Researcher: The site mixes exposed charges with a hydrophobic patch on a β-sheet, so a binder must cover the patch while compensating the charges it screens from water. The target is a TusA family sulfurtransferase from a Pseudomonadales bacterium: MLNTAELDRQVSIRVDASGEHCPMPLLKTKRALNQLASGQSVCVISTDSGSVRDIKAYAKQSGNELLAFFEENLNYIFYLKKA

The starting binder is an antibody Fv, numbered sequentially along each chain: VH: QVQLVQSGAEVKKPGSSVKVSCKASGGLFRFYFIGWVRQAPGQGLEWVGSVDPMRDKANYARKFQGRVTITADKSSNIAYMELTSLRFEDTAVYYCAREKVWTIYLGGGVNYYYMDVWGQGTTVTVSS VL: QSALTQPPSASGSPGQSVTISCTGTYNDIGDYNSVSWYQQHAGKVPKLMIFEVSRRASGVPDRFSGSKSGNTASLTVSGLQAEDEADYYCSSTDSDTGYTVFGGGTKLTVL

The predicted pose of the binder on its target:
């Protein structure tokens, strides 16, 4: 597992979905990943607990890799890599 | 709640340097840019530069290129702006602000910034 | 270093509407929805009012609204109140350089 410093260095797009409710965190994540080339990554911040299930399921379905998930002070933080 | 607390006022001589600190609390420091904006007495707002703590990369207004260094320390949640070779016209209030970034296009696209949380400001007076 | 032009002053009586313009170029206003507006009371720090041209920041009353047409953005304050007396700055990102630019500011007086 990559540490936070290595994950941060790779991030191409930052998605702030704070204060948004389902399905907006997932939709913003899809939009960001659609802008990326294979191998580039996104960092997503969400405050909606429902987004955790949605984004994890999306990663499995899409083939985009969930590199890491963190929970910090009611923030849900995702690192995803474009397949 | 995100708060930005800046270091205290400075009185400096021409030709010297100043380093202003901006401590963030209550938020996710590494995820947002920190911008620096100054306001000379009776004047408007002027962007000095910004730093991305996540990427450890700064961008500077052309006017300040070569005289300003903006850094971020993720371990302490403190951003710094250092301005060198001070002149009388550098007398201003210097604000730090948290910048949110929208829309990035593939291949080095365009970032949009707006400043949602501001520090209290640091008065820098350049006087002989 | 101004790239955005605002009128230096504006005024209105309580209850009236006032519109403040912010004119730039295609690269800073016309092409993308990157305009934000800041309110600054005398001796106070700036406060974000509007971002993405027309979205209100949290806690900002709906009598503040934003729009743009071509290379000109507008801030409209309806139902003017005494506490609206302040300086107002527009800001945007220049799409060619990536630099943040501010307007020169507009002093709004409530009569």
């Amino acid at each position: 597992m990559l540490n936070t410093a290595e994950l941060d260095r790779q991030v191409s797009i930052r998605v702030d979905a704070s204060g948004e409710h389902c399905p907006m965190p997932l939709l913003k994540t899809k939009r960001a990943l659609n802008q990326l080339a294979s191998g580039q990554s996104v960092c997503v911040i969400s405050t909606d607990s429902g987004s955790v299930r949605d984004i994890k399921a999306y990663a499995k379905q899409s083939g985009n890799e969930l590199l890491a998930f963190f929970e910090e002070n009611l923030n849900y933080i995702f690192y995803l890599k474009k397949a | 709640q995100v708060q930005l607390v800046q270091s205290g006022a400075e009185v400096k001589k021409p030709g010297s340097s100043v380093k202003v600190s901006c401590k963030a609390s209550g938020g996710l420091f590494r995820f947002y840019f920190i911008g620096w904006v100054r306001q000379a007495p009776g004047q408007g707002l002027e962007w000095v530069g910004s730093v991305d703590p996540m990427r450890d990369k700064a961008n500077y207004a052309r006017k300040f290129q070569g005289r300003v260094t903006i850094t971020a320390d993720k371990s302490s949640n403190i951003a710094y702006m250092e301005l060198t070779s001070l002149r009388f016209e550098d007398t201003a209030v210097y604000y730090c602000a948290r910048e949110k970034v929208w829309t990035i296009y593939l291949g080095g696209g365009v970032n949009y910034y707006y400043m949602d949380v501001w520090g209290q400001g640091t008065t820098v007076t350049v006087s002989s | 270093q101004s790239a955005l032009t605002q009128p230096p002053s504006a005024s209105g009586s309580p209850g009236q509407s006032v519109t403040i313009s912010c004119t730039g170029t295609y690269n800073d206003i016309g092409d993308y929805n990157s305009v934000s507006w800041y309110q600054q009371h005398a001796g106070k720090v700036p406060k974000l009012m509007i971002f993405e041209v027309s979205r209100r920041a949290s806690g900002v009353p709906d009598r503040f609204s934003g729009s743009k047409s071509g290379n000109t953005a507008s801030l409209t304050v309806s139902g003017l109140q005494a506490e609206d007396e302040a300086d107002y700055y527009c800001s945007s990102t220049d799409s060619d350089t990536g630099y943040t630019v501010f307007g020169g500011g507009t002093k709004l007086t409530v009569l």

Modeller: Every structure and binding outcome here is computed rather than measured. Residues labelled heavy or light are the antibody's, and the rest are the target's.

Researcher: What's the verdict on heavy Asp52→Glu, Met54→Leu, Arg55→Val and Ile104→Leu?

Modeller: Unfavourable, with far weaker predicted binding. At the start, heavy Asp52 forms a salt bridge with target Arg14, heavy Met54 rests against Asp8, Val11, Arg14 and Cys43, and heavy Arg55 hydrogen-bonds to the Val11 backbone. Heavy Ile104 has no stable contact. The variant has no reliable pose, perhaps because so much of CDR-H2 changes. The start remains the current lead.

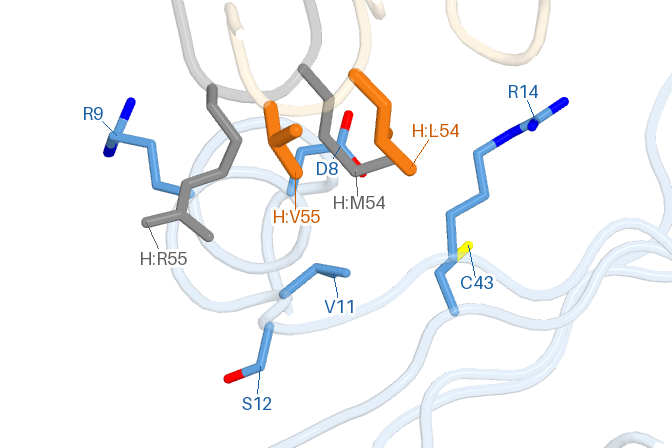
Heavy Met54→Leu and Arg55→Val near target Asp8, Val11 and Arg14, with old side chains gray, new ones orange and target residues blue. Only one of the repeated predictions is pictured each time, with dashes for its possible hydrogen bonds; the text counts only contacts that most of the models share.

Researcher: Are heavy Leu28→Asn and Tyr32→Phe enhancing, neutral or detrimental?

Modeller: Detrimental, in the prediction. In CDR-H1, heavy Leu28 covers target Ile45, Glu72, Asn75 and Ile77, whereas polar asparagine keeps only Ile45. Phenylalanine lacks the hydroxyl of heavy Tyr32 and loses its hydrogen bond and packing with Asp16. Either loss could matter.

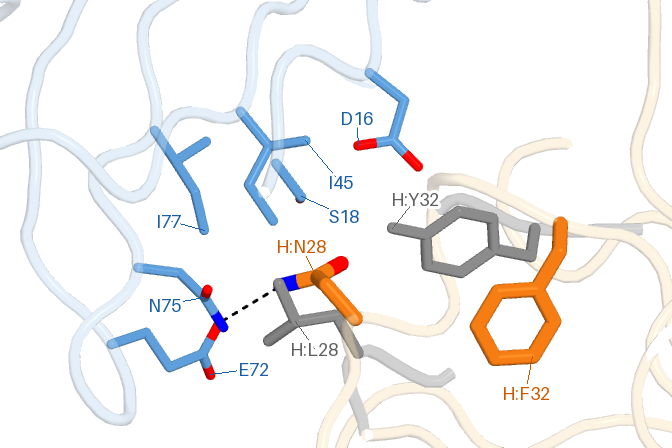
Heavy Leu28→Asn and Tyr32→Phe near target Asp16, Ile45 and Ile77.

Researcher: Would heavy Leu28→Val, Arg30→Ile, Tyr32→Lys and Lys100→Glu raise or lower binding?

Modeller: They are expected to lower it sharply. Heavy Arg30 normally lies against target Thr4, pairs with Asp8 and hydrogen-bonds to Tyr79, while heavy Lys100 pairs with Asp16. No dependable pose emerges, but losing these salt bridges and putting an acid near Asp16 are plausible causes.

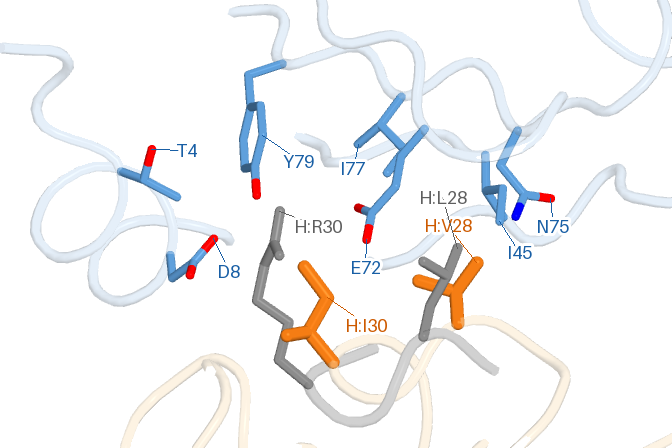
Heavy Arg30→Ile and Leu28→Val near target Asp8, Ile45 and Tyr79.

Researcher: With heavy Arg30→Ser and Lys100→Tyr, does it bind more tightly or more loosely?

Modeller: Far more loosely, as modelled, and its placement is uncertain. Both replacements can hydrogen-bond, but neither offers a positive charge to target Asp8 or Asp16.

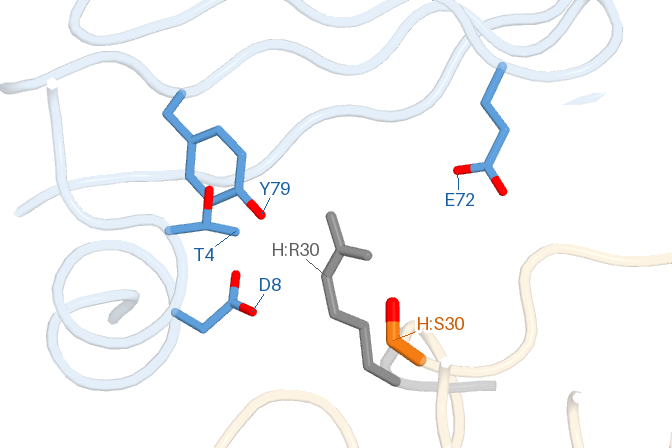
Heavy Arg30→Ser near target Thr4, Asp8 and Tyr79.

Researcher: Are heavy Arg30→Asn and Arg55→Asn likely to strengthen binding?

Modeller: No, they are predicted to weaken it greatly, leaving no trustworthy pose. Asparagine is neutral and probably too short to replace arginine at target Asp8 or the Val11 backbone.

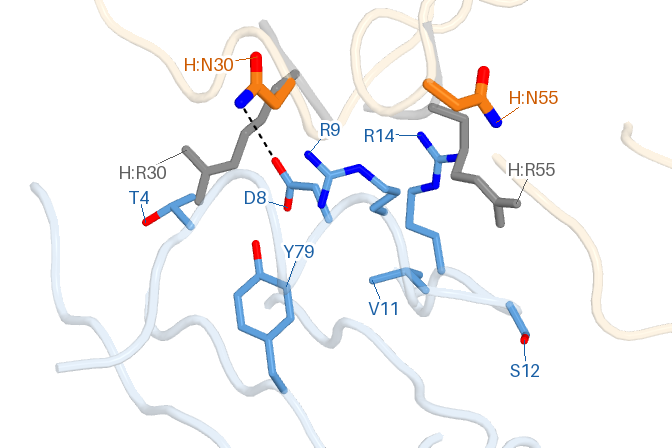
Heavy Arg30→Asn and Arg55→Asn near target Asp8, Val11 and Tyr79.

Researcher: Do heavy Arg30→Asn, Met54→Ile, Ile104→Leu and Leu106→Arg make a weaker or stronger partner?

Modeller: Much weaker, it appears from the prediction, with no settled pose. The charge facing target Asp8 goes again, and branched isoleucine may fit poorly where flexible heavy Met54 sat. Heavy Ile104 and Leu106 have little contact to lose.

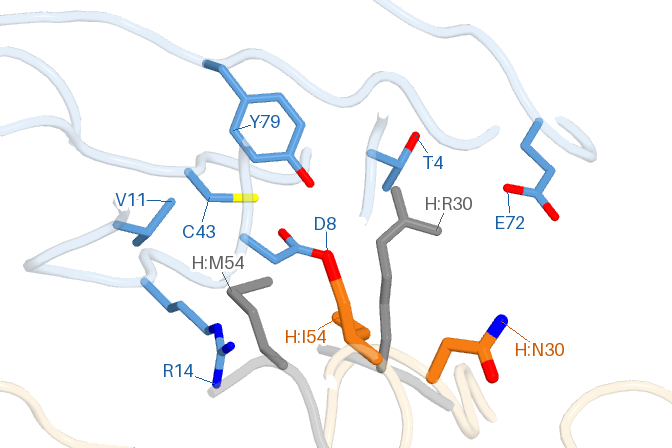
Heavy Arg30→Asn and Met54→Ile near target Asp8, Val11 and Arg14.

Researcher: What's the verdict on heavy Phe31→Leu and Tyr32→Arg?

Modeller: Favourable: predicted binding improves, and this becomes the current lead. Heavy Leu31 keeps the backbone hydrogen bond to target Arg14 and the packing against Ile45, exchanging Cys43 for Ile77. Heavy Arg32 forms a salt bridge with Asp16 and a hydrogen bond to Ser18. Heavy Lys100 gives up its own bridge, leaning on Asp16 and bonding to Ser18 instead. Arginine plausibly suits this acidic spot better than tyrosine, though the swaps come together.

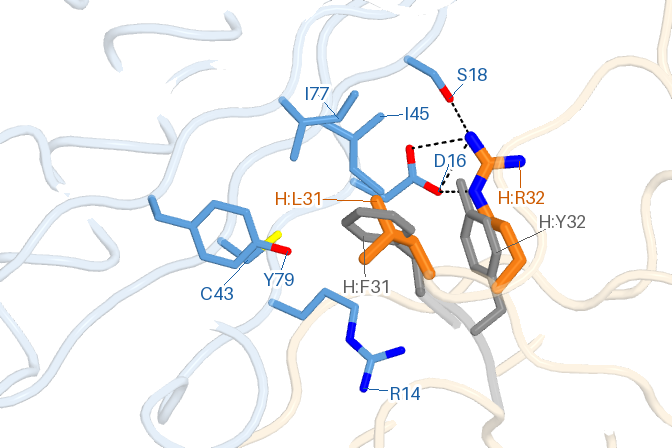
Heavy Phe31→Leu and Tyr32→Arg near target Asp16, Ser18, Ile45 and Ile77.

Researcher: How would you classify heavy Arg30→Leu with Phe33→Val?

Modeller: Strongly detrimental to computed affinity, with no credible pose. Heavy Phe33 only grazes target Arg14, so the likelier cause is that leucine cannot bond with Asp8 or Tyr79.

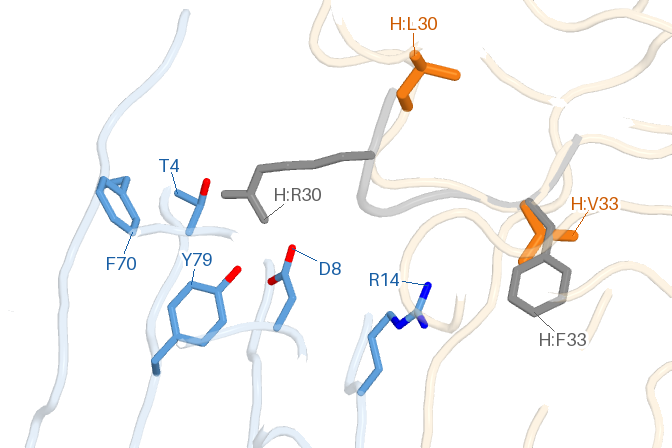
Heavy Arg30→Leu and Phe33→Val, overlaid on the earlier design's pose, near target Asp8, Arg14 and Tyr79.

Researcher: Would heavy Arg30→Trp and Tyr105→Phe raise or lower binding?

Modeller: Lower it greatly, the prediction says, and the pose is unresolved. Tryptophan brings bulk but no charge for target Asp8. Heavy Tyr105, in CDR-H3, contacts Ile13 and hydrogen-bonds to Gln35, and any cost of removing its hydroxyl can't be separated here.

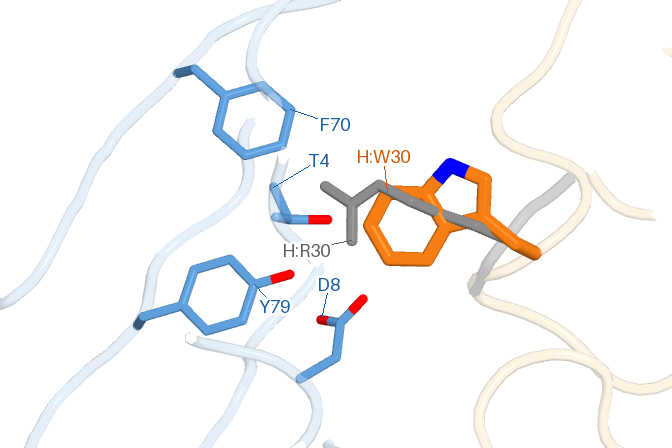
Heavy Arg30→Trp near target Thr4, Asp8 and Tyr79.

Researcher: Is binding tighter or looser with heavy Leu28→Met, Thr103→Gln, Ile104→Thr and Tyr105→Trp?

Modeller: Looser than the current lead, as modelled. Heavy Met28 adds contact with target Ile45, but CDR-H3 loses ground. Heavy Gln103 only brushes Ile13, where threonine packed, heavy Thr104 lacks isoleucine's contact with Arg14, and heavy Trp105 touches Gln35 without the hydrogen bond or the Ile13 contact. Those losses seem to outweigh the gain.

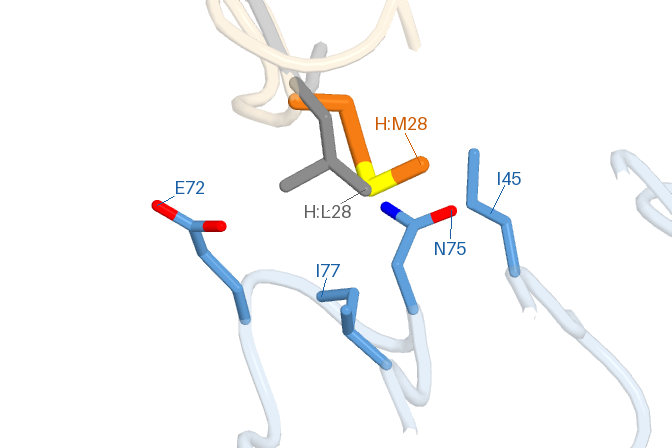
Heavy Leu28→Met near target Ile45, Asn75 and Ile77.

Researcher: Are heavy Leu28→Ile, Phe33→Val, Val101→Leu and Tyr105→Phe likely to strengthen binding?

Modeller: Yes, by prediction, and all are carried into the current lead. Heavy Ile28 adds target Glu72 to its contacts with Asn75 and Ile77, and the neighbouring heavy Gly27 backbone bonds to Asn73. Heavy Val101 hardly reached Asp16, but leucine makes a backbone hydrogen bond to it and lies against Arg14. Heavy Phe105 keeps Ile13, adds Leu36 and now holds Gln35 through a backbone hydrogen bond.

Heavy Val33 makes no lasting contact, heavy Lys100 loses a bond to Ser18, and heavy Leu106 leaves Ser12. A closer overall fit may explain the gain, but no single swap can claim it.

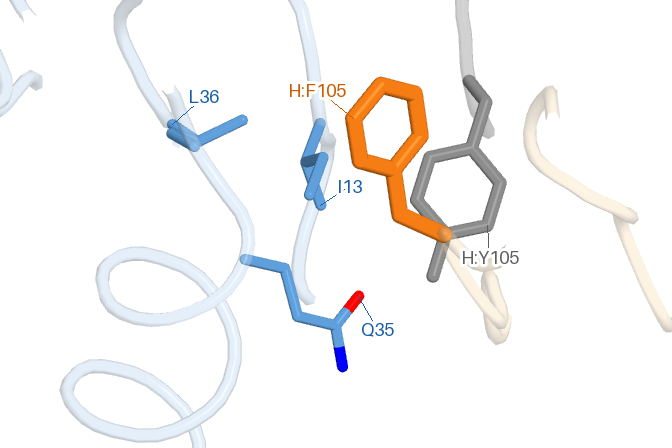
Heavy Tyr105→Phe near target Ile13, Gln35 and Leu36, with the old binder overlaid on the new pose.

Researcher: Do heavy Ile28→Leu and Leu31→Phe make a weaker or stronger partner?

Modeller: Weaker, as computed. Both restore starting residues. Heavy Phe31 keeps leucine's contacts, while heavy Leu28 loses target Glu72 and Ile77. The bond from heavy Gly27 to Asn73 also goes, as does heavy Phe105's contact with Leu36. This suggests that branching at heavy position 28 matters, without isolating it.

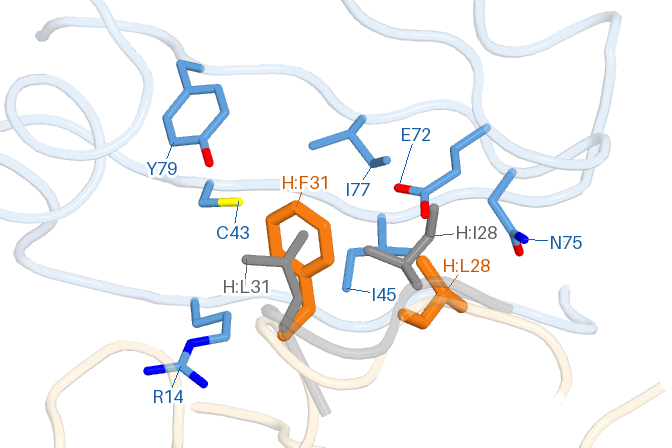
Heavy Leu31→Phe and Ile28→Leu near target Ile45, Glu72 and Ile77.

Researcher: What's the verdict on heavy Gly27→Tyr, Arg30→Phe, Arg32→Lys and Leu106→Asn?

Modeller: Unfavourable, with far weaker predicted binding and no convincing pose. Phenylalanine cannot pair with target Asp8, replacing glycine may distort the backbone facing Asn73, and lysine may not reproduce arginine's geometry at Asp16. Heavy Leu106 has only a glancing contact with Gln35 to lose.

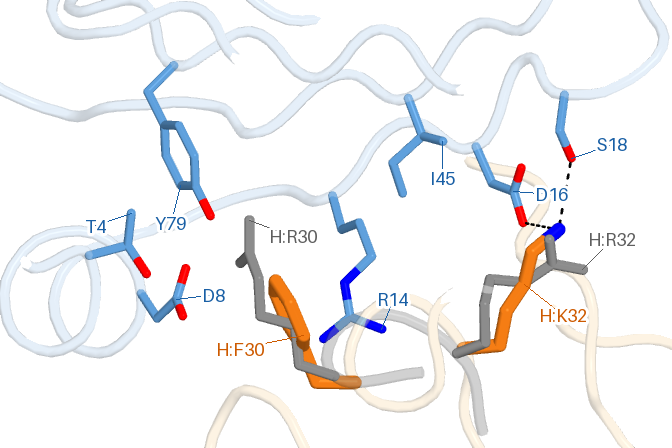
Heavy Arg30→Phe and Arg32→Lys near target Asp8, Asp16 and Tyr79.

Researcher: Are heavy Trp102→Ile and Leu106→Lys enhancing, neutral or detrimental?

Modeller: Enhancing, in the prediction, so this variant becomes the current lead. The contacts don't explain why. Neither residue at heavy 102 engages the target steadily, lysine skims Gln35 just as leucine did, and heavy Phe105 loses Leu36.

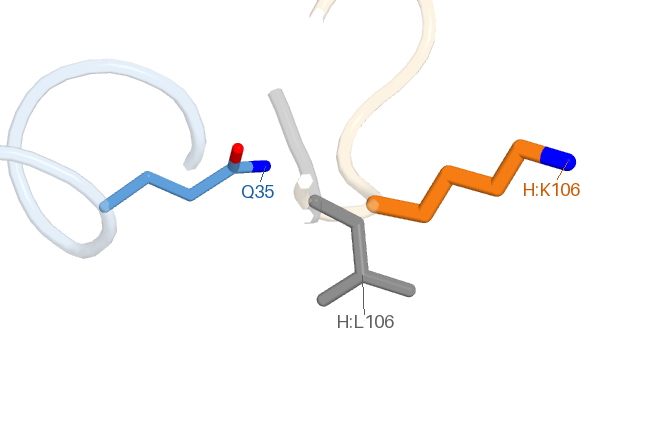
Heavy Leu106→Lys near target Gln35.

Researcher: Would heavy Arg32→Tyr and Phe105→Tyr raise or lower binding?

Modeller: They are expected to lower it a great deal. Heavy Tyr32 loses arginine's salt bridge with target Asp16 and hydrogen bond to Ser18. In the current lead, heavy Phe105 lies along the target helix at Lys28, Arg31 and Ala32. Tyrosine stays there and packs against Ile13 and Gln35 too, but loses Lys28 and the backbone bond to Gln35. The lost charge pair may be the larger cost.

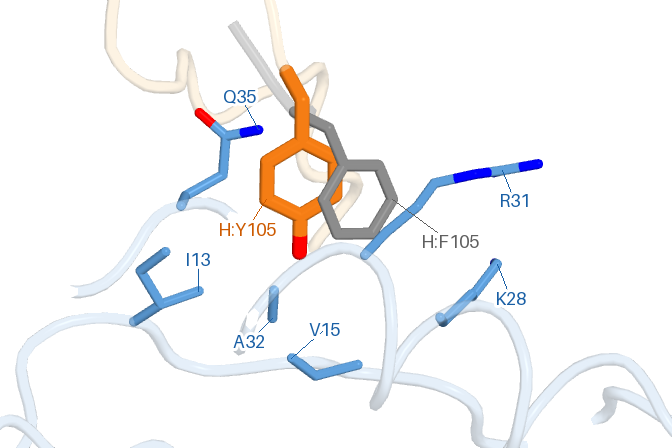
Heavy Phe105→Tyr near target Lys28, Arg31, Ala32 and Gln35.

Researcher: With heavy Arg32→Tyr and light Arg55→Lys, is binding tighter or looser?

Modeller: Far looser, as modelled. Heavy Tyr32 again lacks the bonds to target Asp16 and Ser18. Light Arg55, in CDR-L2, pairs with Glu20 despite sitting near positive Lys28, and the shorter lysine holds no steady contact. The shared swap points to heavy Arg32 mattering, though each variant has a second change.

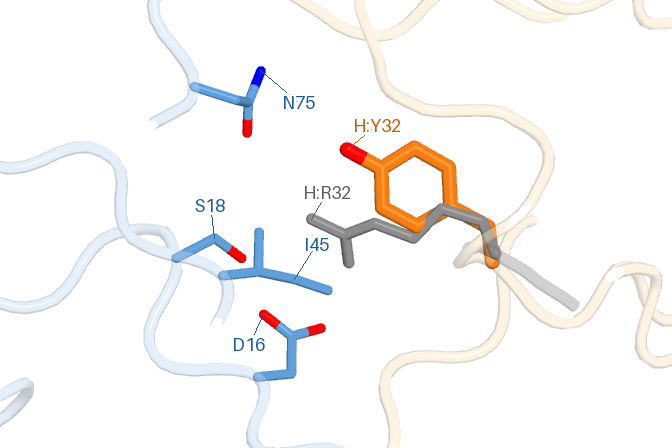
Heavy Arg32→Tyr near target Asp16 and Ser18.

Researcher: Which design comes out best?

Modeller: The current lead, with heavy Leu28→Ile, Phe31→Leu, Tyr32→Arg, Phe33→Val, Val101→Leu, Trp102→Ile, Tyr105→Phe and Leu106→Lys. It is predicted to bind far better than the start, with a confidently modelled interface: VH: QVQLVQSGAEVKKPGSSVKVSCKASGGIFRLRVIGWVRQAPGQGLEWVGSVDPMRDKANYARKFQGRVTITADKSSNIAYMELTSLRFEDTAVYYCAREKLITIFKGGGVNYYYMDVWGQGTTVTVSS VL: QSALTQPPSASGSPGQSVTISCTGTYNDIGDYNSVSWYQQHAGKVPKLMIFEVSRRASGVPDRFSGSKSGNTASLTVSGLQAEDEADYYCSSTDSDTGYTVFGGGTKLTVL

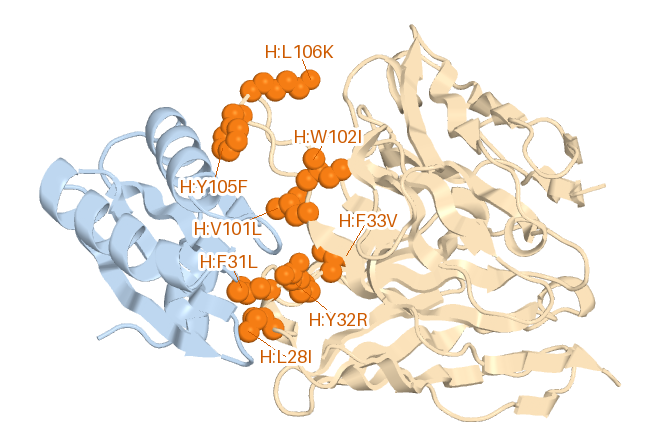
The final complex, with the target pale blue, the binder pale orange and side chains that differ from the start as orange spheres.

Researcher: What does this target want from a binder?

Modeller: The predictions favour arginines facing its acids: heavy Arg30 at Asp8, heavy Arg32 at Asp16 and light Arg55 at Glu20. They favour aliphatic side chains on the strands, with heavy Ile28 and Leu31 around Ile77 and heavy Leu101 against Arg14, and a nonpolar ring, heavy Phe105, on the helix. Heavy Asp52, Met54 and Arg55 keep their starting roles around Val11 and Arg14, and heavy Lys100 sits against Asp16 and Ser18.

Above all, they argue against replacing heavy Arg30, since every variant doing so fares far worse, whether the substitute is polar, aliphatic or aromatic. They also disfavour an aromatic residue in place of heavy Arg32, and wholesale changes to CDR-H2. Because the swaps always come in groups, each preference remains an inference.